# Mutations in a nanobody modelled against a D-alanyl carrier protein

The starting design was a 112-residue nanobody (VHH) that sat against a mostly helical face of the D-alanyl carrier protein of Streptococcus pneumoniae. All structures and effects on binding described here came from computational prediction, and none was measured in a laboratory.

Target sequence: MDIKSEVIEIIDELFMEDVSDMMDEDLFDAGVLDSMGTVELIVEIENRFDIRVPVTEFGRDDWNTANKIIAGIVELQNA

Starting design: EVQLVESGGGLVQAGGSLRLSCVASGITFDDFNMAWYRQPPGNERDWVATIIDDLPVYADSVKGRFTVSRDNAKNTLYLQMNSLEPEDTATYYCWDYNNKIWGQGTLVTVSS

Predicted structure:
């Protein structure tokens, strides 16, 4: 399963939302994600992709769409 | 058998452009996740760019100069390299995440 499919699956598992049609929409504005959900999402991403997300370098605007999350994962895997 | 073959490398002056191709055979290219890496002479392979479906992601050193794209009908991954600098000199490899295979590489030499 590729990174895109994994991210879509994680969001569905955590928040019961299918974002496959909204990959560039702001997840906070869409009501999919909030501050508590962001913590859960980061923890799951770190576990699934075996990476460390430096929370001091990633703000809401860096990770507020599914496509930004995917790009961040790719960048961290190759850091 | 799955194979990746890079081409398009050569000698180019600084500031010039090259377009690399990576042709995949033995697989359906559709929905595969691919990347470009490069290995400067005497050094380790460095990540250059990745494409996940239609989403490209670039290393900081090449952002704004390189563009990755794919043509699924031709089973081909492209790397358009503009504003080339001598530090871009390397053997460039394509990588298939699904089959975990490397191509044989194509040499790019950028002269000052």
């Amino acid at each position: 399963m590729d990174i895109k499919s994994e991210v879509i699956e994680i969001i569905d598992e955590l928040f019961m939302e299918d974002v496959s049609d909204m990959m560039d929409e702001d997840l906070f504005d869409a009501g999919v994600l909030d501050s508590m959900g962001t913590v859960e999402l980061i923890v799951e991403i770190e576990n699934r992709f075996d990476i460390r997300v430096p929370v001091t370098e990633f703000g809401r605007d860096d990770w507020n769409t599914a496509n930004k999350i995917i790009a961040g994962i790719v960048e961290l895997q190759n850091a | 058998e799955v194979q990746l073959v890079e081409s398009g490398g050569g000698l180019v002056q600084a500031g010039g452009s090259l377009r690399l191709s990576c042709v995949a055979s033995g697989i359906t290219f559709d929905d595969f996740n691919m990347a470009w890496y490069r290995q400067p002479p005497g050094n380790e392979r460095d990540w250059v760019a990745t494409i996940i479906d239609d989403l490209p992601v670039y290393a900081d050193s090449v952002k704004g100069r390189f563009t990755v794209s794919r043509d699924n009908a031709k089973n081909t991954l492209y790397l358009q390299m503009n504003s080339l600098e001598p530090e871009d000199t390397a053997t460039y490899y394509c990588w298939d995440y699904n089959n975990k295979i490397w191509g044989q590489g194509t040499l790019v030499t950028v002269s000052s």

Residues are numbered sequentially along each chain, not by an antibody scheme. In the binder's CDR2 loop, I52 lay against target I70, L55 against N67 and I70, T50 against V74, and V57 against A71, V74 and E75. Binder D53 formed a salt bridge with target K4 but was also near the like-charged D2, which N33 of CDR1 touched. From the binder's framework, W47 rested on target V74 and N78, Y37 hydrogen-bonded to N78, and K63 formed a salt bridge with E75. Each candidate was built from the best design so far, the incumbent, and compared with it.

1. The CDR2 mutations I52V and D53G together ranked worse than the starting design. They shortened the side chain lying on target I70 and removed the carboxylate paired with target K4. The candidate could not be placed reliably on the target, so its new contacts were unknown.

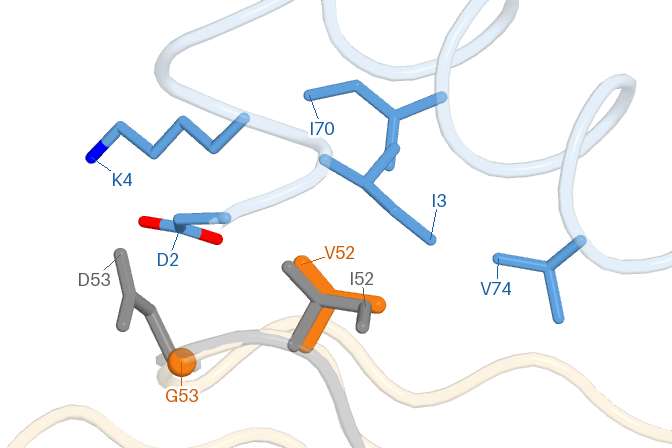
I52V and D53G near target D2, K4 and I70, with old side chains in gray, new ones in orange and target residues in blue. These views use one predicted model apiece and draw its polar contacts as dashes; some don't hold up in repeat predictions, and the text doesn't count them.

2. Combining I52V with Y97V in CDR3 was predicted to weaken binding. Binder I52 had rested on target I70, while Y97 had only grazed N78. Both side chains became smaller, but no dependable complex emerged to show which change mattered.

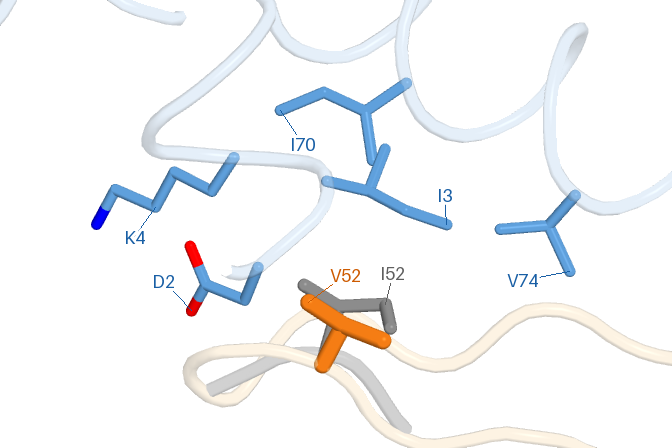
I52V overlaid on the starting complex, near target D2, K4, I70 and V74.

3. The candidate carrying L55F and Y97F came out behind in the prediction. A rigid ring replaced the leucine that had fitted against target N67 and I70, and binder position 97 lost its hydroxyl. The binding geometry was uncertain, leaving the cause unresolved.

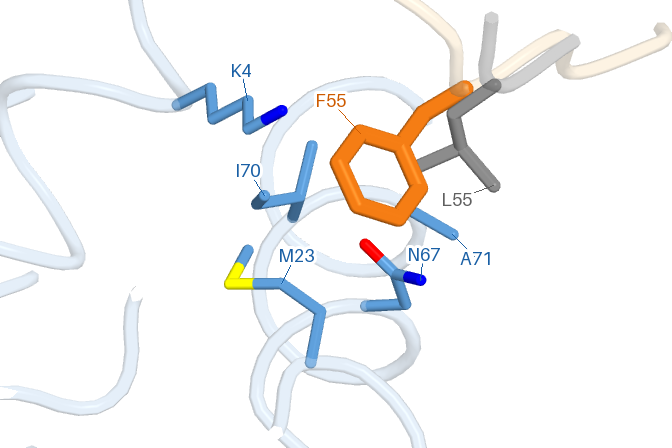
L55F overlaid on the starting complex, near target N67, I70 and A71.

4. On its own, I52V ranked worse. The mutation removed one carbon from the side chain touching target I70, and the binder again had no well-defined placement. The starting arrangement may have depended on the longer reach of isoleucine.

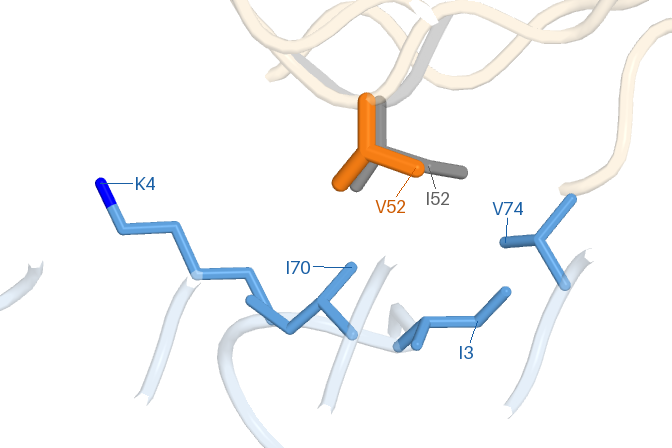
I52V with target I3, K4, I70 and V74.

5. I52V, L55N and Y97D were jointly predicted to impair binding, and the starting design remained the incumbent. Of the hydrophobic side chains on target I70, one became shorter and the other polar, while an acid replaced the tyrosine near target N78. Without a trustworthy complex, their effects could not be separated.

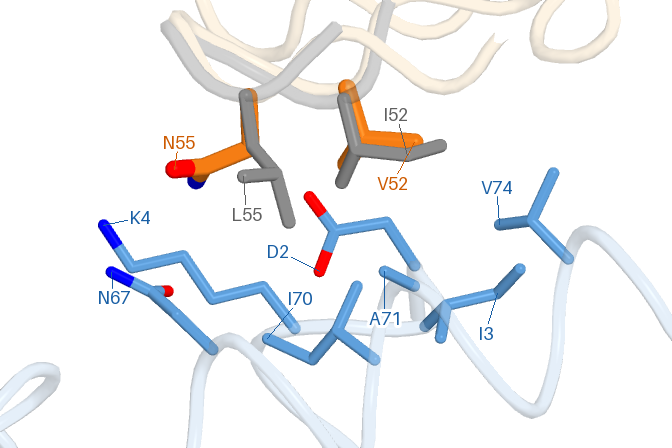
I52V and L55N overlaid on the starting complex, near target N67, I70 and A71.

6. F32D in CDR1, together with I52V and D53G, came out ahead in the prediction, and all three mutations were carried forward. The binder shifted, so that V52 met target N67 and A71 as well as I70. G53 only brushed N67, having lost both the salt bridge to K4 and the proximity to D2. Binder L55 exchanged target I70 for K68, and Y37 lost its hydrogen bond to N78. Only F32D distinguished this design from candidate 1, so it made the difference in this background. Neither F32 nor D32 held a steady contact with the target, which suggested an indirect effect, perhaps on loop shape.

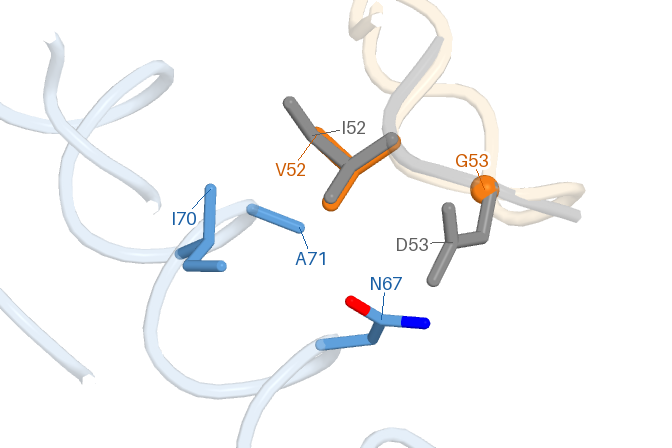
I52V and D53G near target N67, I70 and A71, with the earlier binder superposed on the new complex.

7. The single mutation Y97D ranked far better and became part of the incumbent. The tyrosine had only skimmed target D2 and V74, whereas the aspartate hydrogen-bonded to the backbone of target I3. The backbone of binder D31 also gained a hydrogen bond to target K4, and binder K100 settled against D2. A carboxylate is a good acceptor for an exposed backbone NH, as is often found at the start of a helix, and this apparently outweighed the like charge of nearby D2. Candidate 5 had also contained Y97D, so its benefit probably depended on the surrounding sequence.

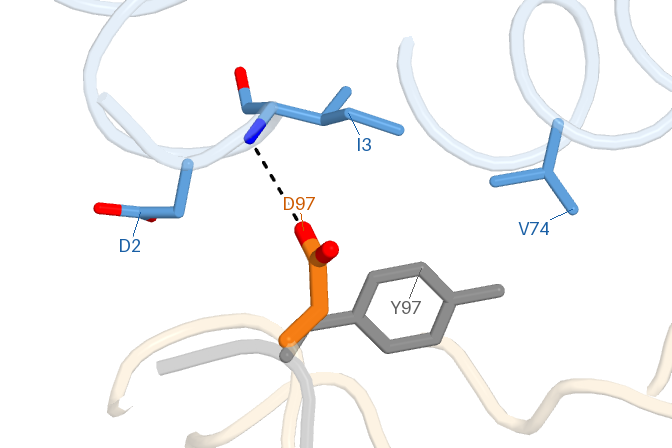
Y97D with target D2, I3 and V74.

8. V52Y, G53M and N98G were predicted to weaken binding greatly. Binder V52 had nestled among target N67, I70 and A71, G53 had lain at the edge of N67, and N98 had touched D2. Crowding by the larger CDR2 side chains was plausible, as was a looser CDR3, but no reliable complex was available to distinguish them.

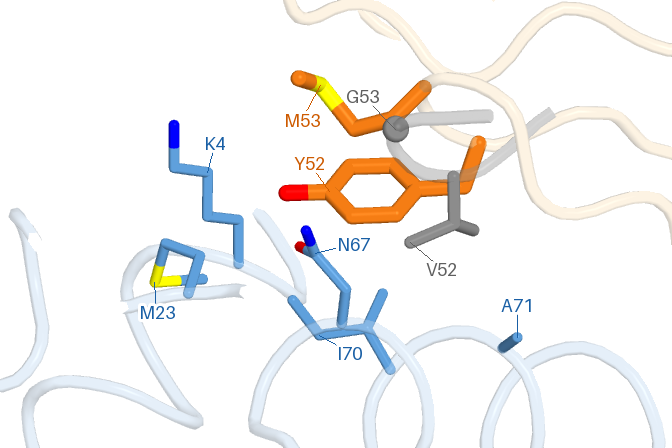
V52Y and G53M with target N67, I70 and A71.

9. The CDR3 pair N98D and K100Q was predicted to strengthen binding, giving a new incumbent. Where N98 had leaned on target D2, D98 lay against target K4 and formed a salt bridge with it, although D2 remained close. Q100 retained only a trace of the lysine's contact with D2. The new charge pair was the likelier source of the gain, but the mutations were not tested separately.

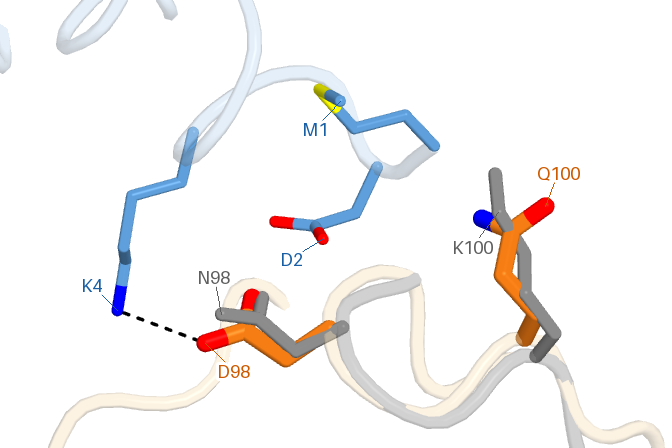
N98D and K100Q with target M1, D2 and K4.

10. With D32M, the design ranked worse. Aspartate and methionine both made only marginal contact with target K4, but binder D98 no longer fitted closely against that lysine. Position 32 thus seemed again to act through other binder residues.

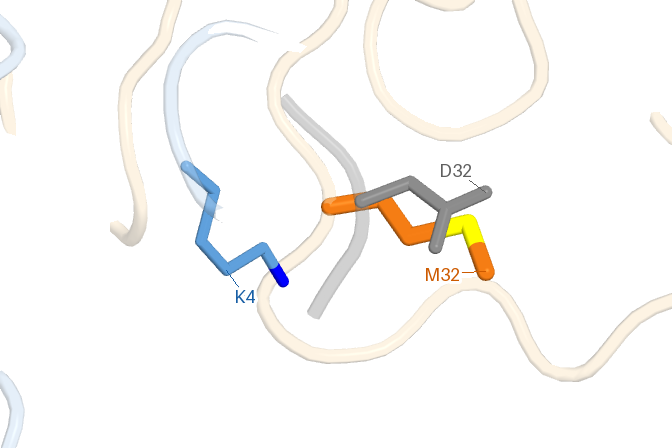
D32M with target K4.

11. L55F, this time alone, came out behind in the prediction. Leucine had lain along target N67 and K68, while phenylalanine touched A71 instead. The branched aliphatic side chain probably suited that end of the helix better than a flat ring.

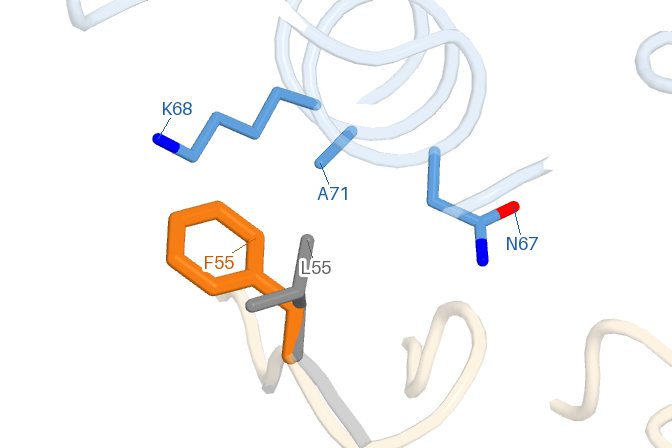
L55F with target N67, K68 and A71.

12. G53S left the ranking essentially unchanged and was not adopted. Serine kept the glancing contact with target N67 and added one with D24, while binder L55 reached A71. There appeared to be room for a small polar side chain, but little to gain from it.

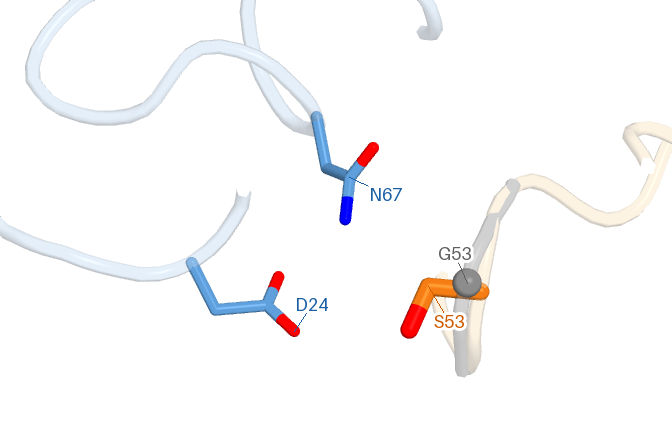
G53S with target D24 and N67.

13. V57Q was predicted to impair binding severely. Glutamine still contacted target A71, as valine had, but the salt bridge between binder K63 and target E75 disappeared. Placing an amide against the methyl group of A71 may also have been costly, since a methyl cannot replace the hydrogen bonds an amide makes with water.

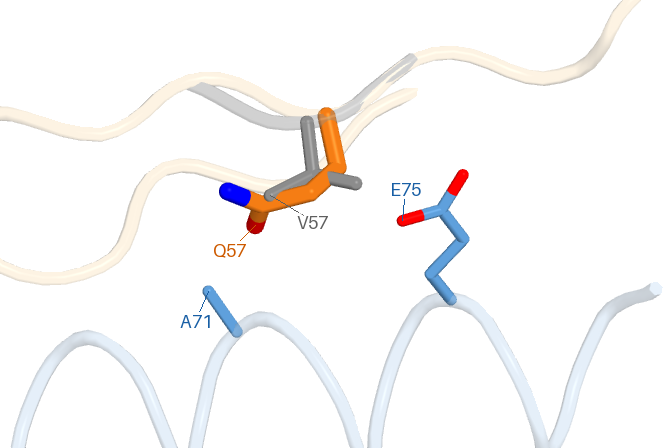
V57Q with target A71 and E75.

14. The reversion D97Y ranked far worse. Tyrosine found no lasting contact with the target, the hydrogen bond to the I3 backbone vanished, and binder D98 lost its close fit against target K4. This supported the reading of D97 as an anchor for CDR3.

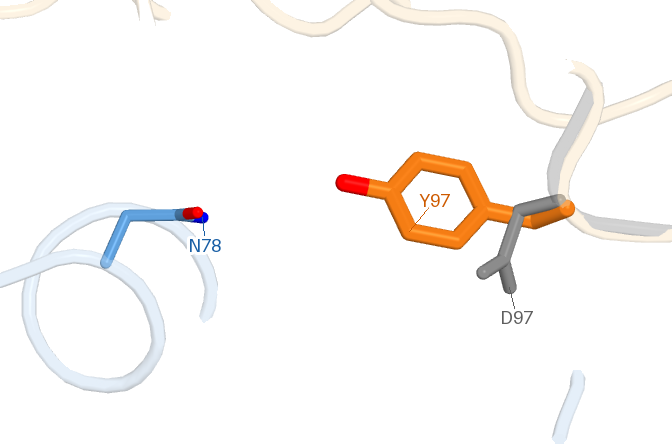
D97Y and target N78, with the earlier binder superposed on the new complex.

15. A candidate combining D32N, V52I and D98W came out behind in the prediction. The binder shifted, with I52 lying on target I70 and V74 and L55 moving from K68 to I70. W98 rested on target D2 with no salt bridge to K4, N32 made no stable contact, and binder D31 lost its backbone hydrogen bond to K4. Binder D97 did move away from the charge of D2, but the losses around K4 probably mattered more. No single mutation could be blamed.

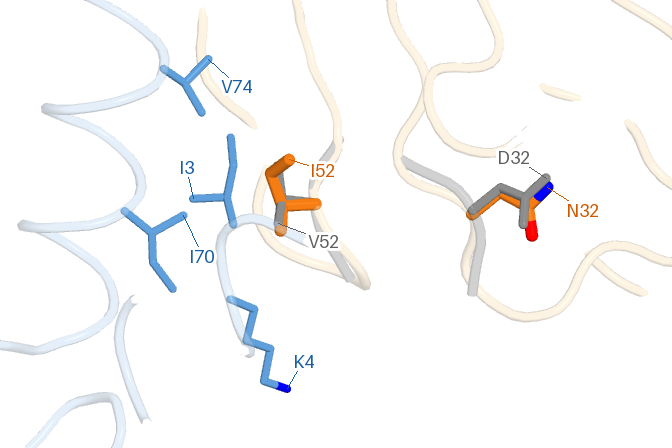
V52I and D32N near target K4, I70 and V74, with the earlier binder superposed on the new complex.

16. V57I ranked about level with the incumbent, which was retained. Isoleucine extended the contact from target A71 to V74 and E75, while binder K63 lost its salt bridge to E75. Candidate 13 had lost the same bridge, so that loss alone was unlikely to explain its steep decline. A preference for a nonpolar side chain at position 57 fitted both results.

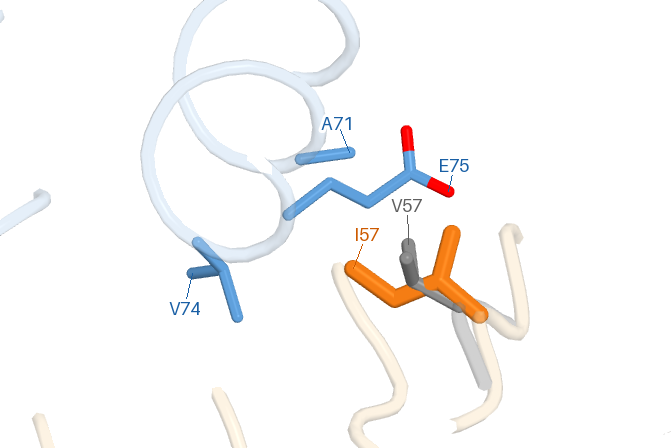
V57I with target A71, V74 and E75.

17. Together, D32E and T50M were predicted to weaken binding. Methionine lay on target V74 as threonine had, while E32 lost the faint contact with target K4 and binder D98 no longer pressed against that lysine. The resemblance to candidate 10 hinted at position 32, although a cost from the longer M50 could not be excluded.

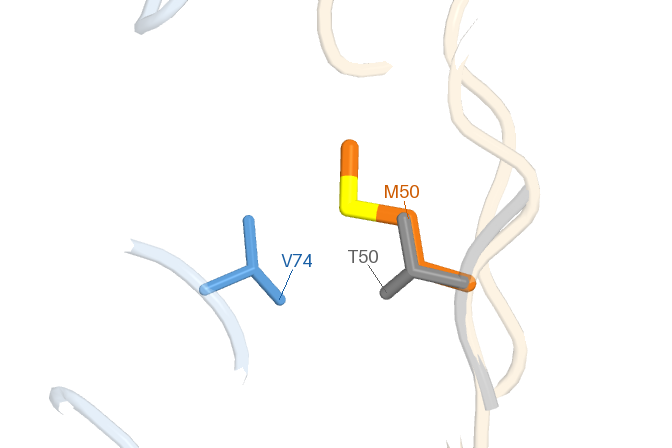
T50M with target V74.

18. The triple mutation D31W, T50F and D97I ranked far worse. Large aromatic groups replaced D31, whose backbone had bonded to target K4, and T50, which had touched V74. The isoleucine side chain could not accept the hydrogen bond from target I3. That loss was a likely contributor, but the complex was too uncertain to confirm it.

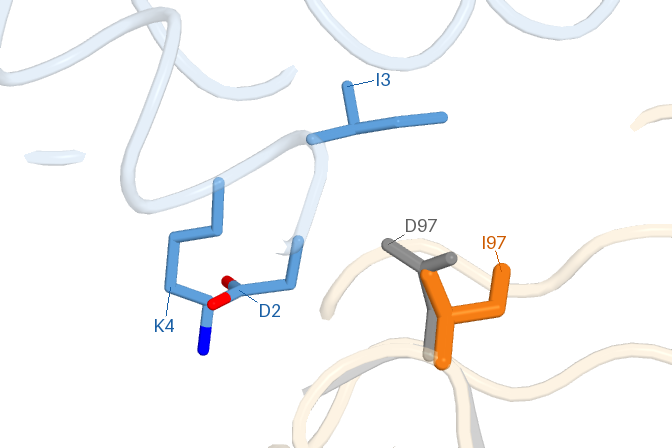
D97I overlaid on the incumbent's complex, near target D2, I3 and K4.

19. Pairing N33D with D97Y was predicted to impair binding. Binder position 33 stayed in slight contact with target K4 and I70. Y97 merely brushed target D2 and V74 in place of the bond to I3, and binder D98 again lost its close fit on K4. The decline was smaller than with D97Y alone, for reasons the contacts did not make clear.

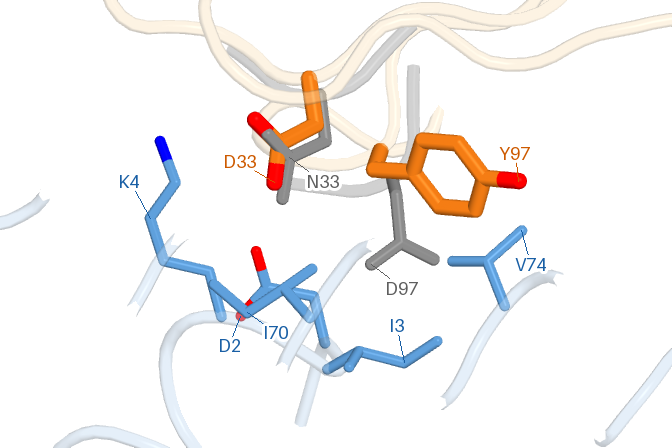
D97Y and N33D with target D2, I3, K4, I70 and V74.

The best design overall was candidate 9, which carried F32D, I52V, D53G, Y97D, N98D and K100Q. It ranked far better than the starting design, and its interface was predicted with confidence.

Final design: EVQLVESGGGLVQAGGSLRLSCVASGITFDDDNMAWYRQPPGNERDWVATIVGDLPVYADSVKGRFTVSRDNAKNTLYLQMNSLEPEDTATYYCWDDDNQIWGQGTLVTVSS

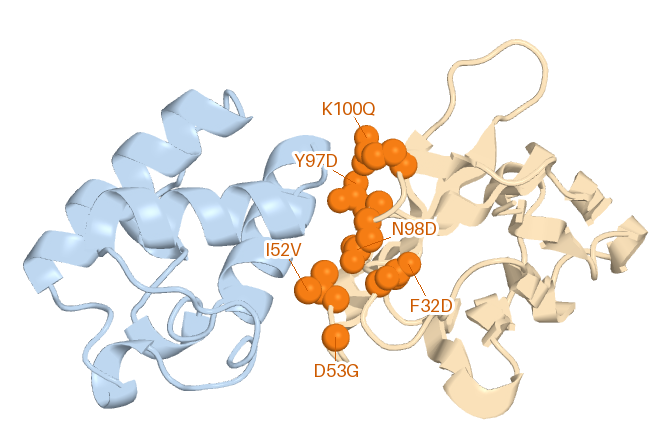
The whole final complex, with the target in pale blue, the binder in pale orange and the side chains that differ from the start as orange spheres.

The predictions favored a binder that met the target's N-terminal segment with polar groups. The clearest need was aspartate at binder position 97, hydrogen-bonded to the backbone of target I3. Beside it, target K4 was held by a salt bridge from D98 and a hydrogen bond from the backbone of D31. The CDR3 acids were favored despite the nearby target D2, probably because each had a specific partner. Aspartate was also preferred at position 32, although it scarcely reached the target.

Along the target helix from N67 to N78, the predictions favored compact, largely nonpolar CDR2 side chains: V52 on N67, I70 and A71, leucine at 55 on N67 and K68, and valine or isoleucine at 57 on A71, with glycine or serine at 53. Binder T50 and W47 covered target V74, and K63 paired with E75. Valine at 52 was favored only in designs that also carried D32 and a small residue at 53. The changes to avoid were a return to tyrosine at 97, glutamine at 57, phenylalanine at 55 and methionine at 32. Added bulk at 50, 52, 53 or 98 also fared poorly in the predictions, although large residues there were tested only alongside other mutations.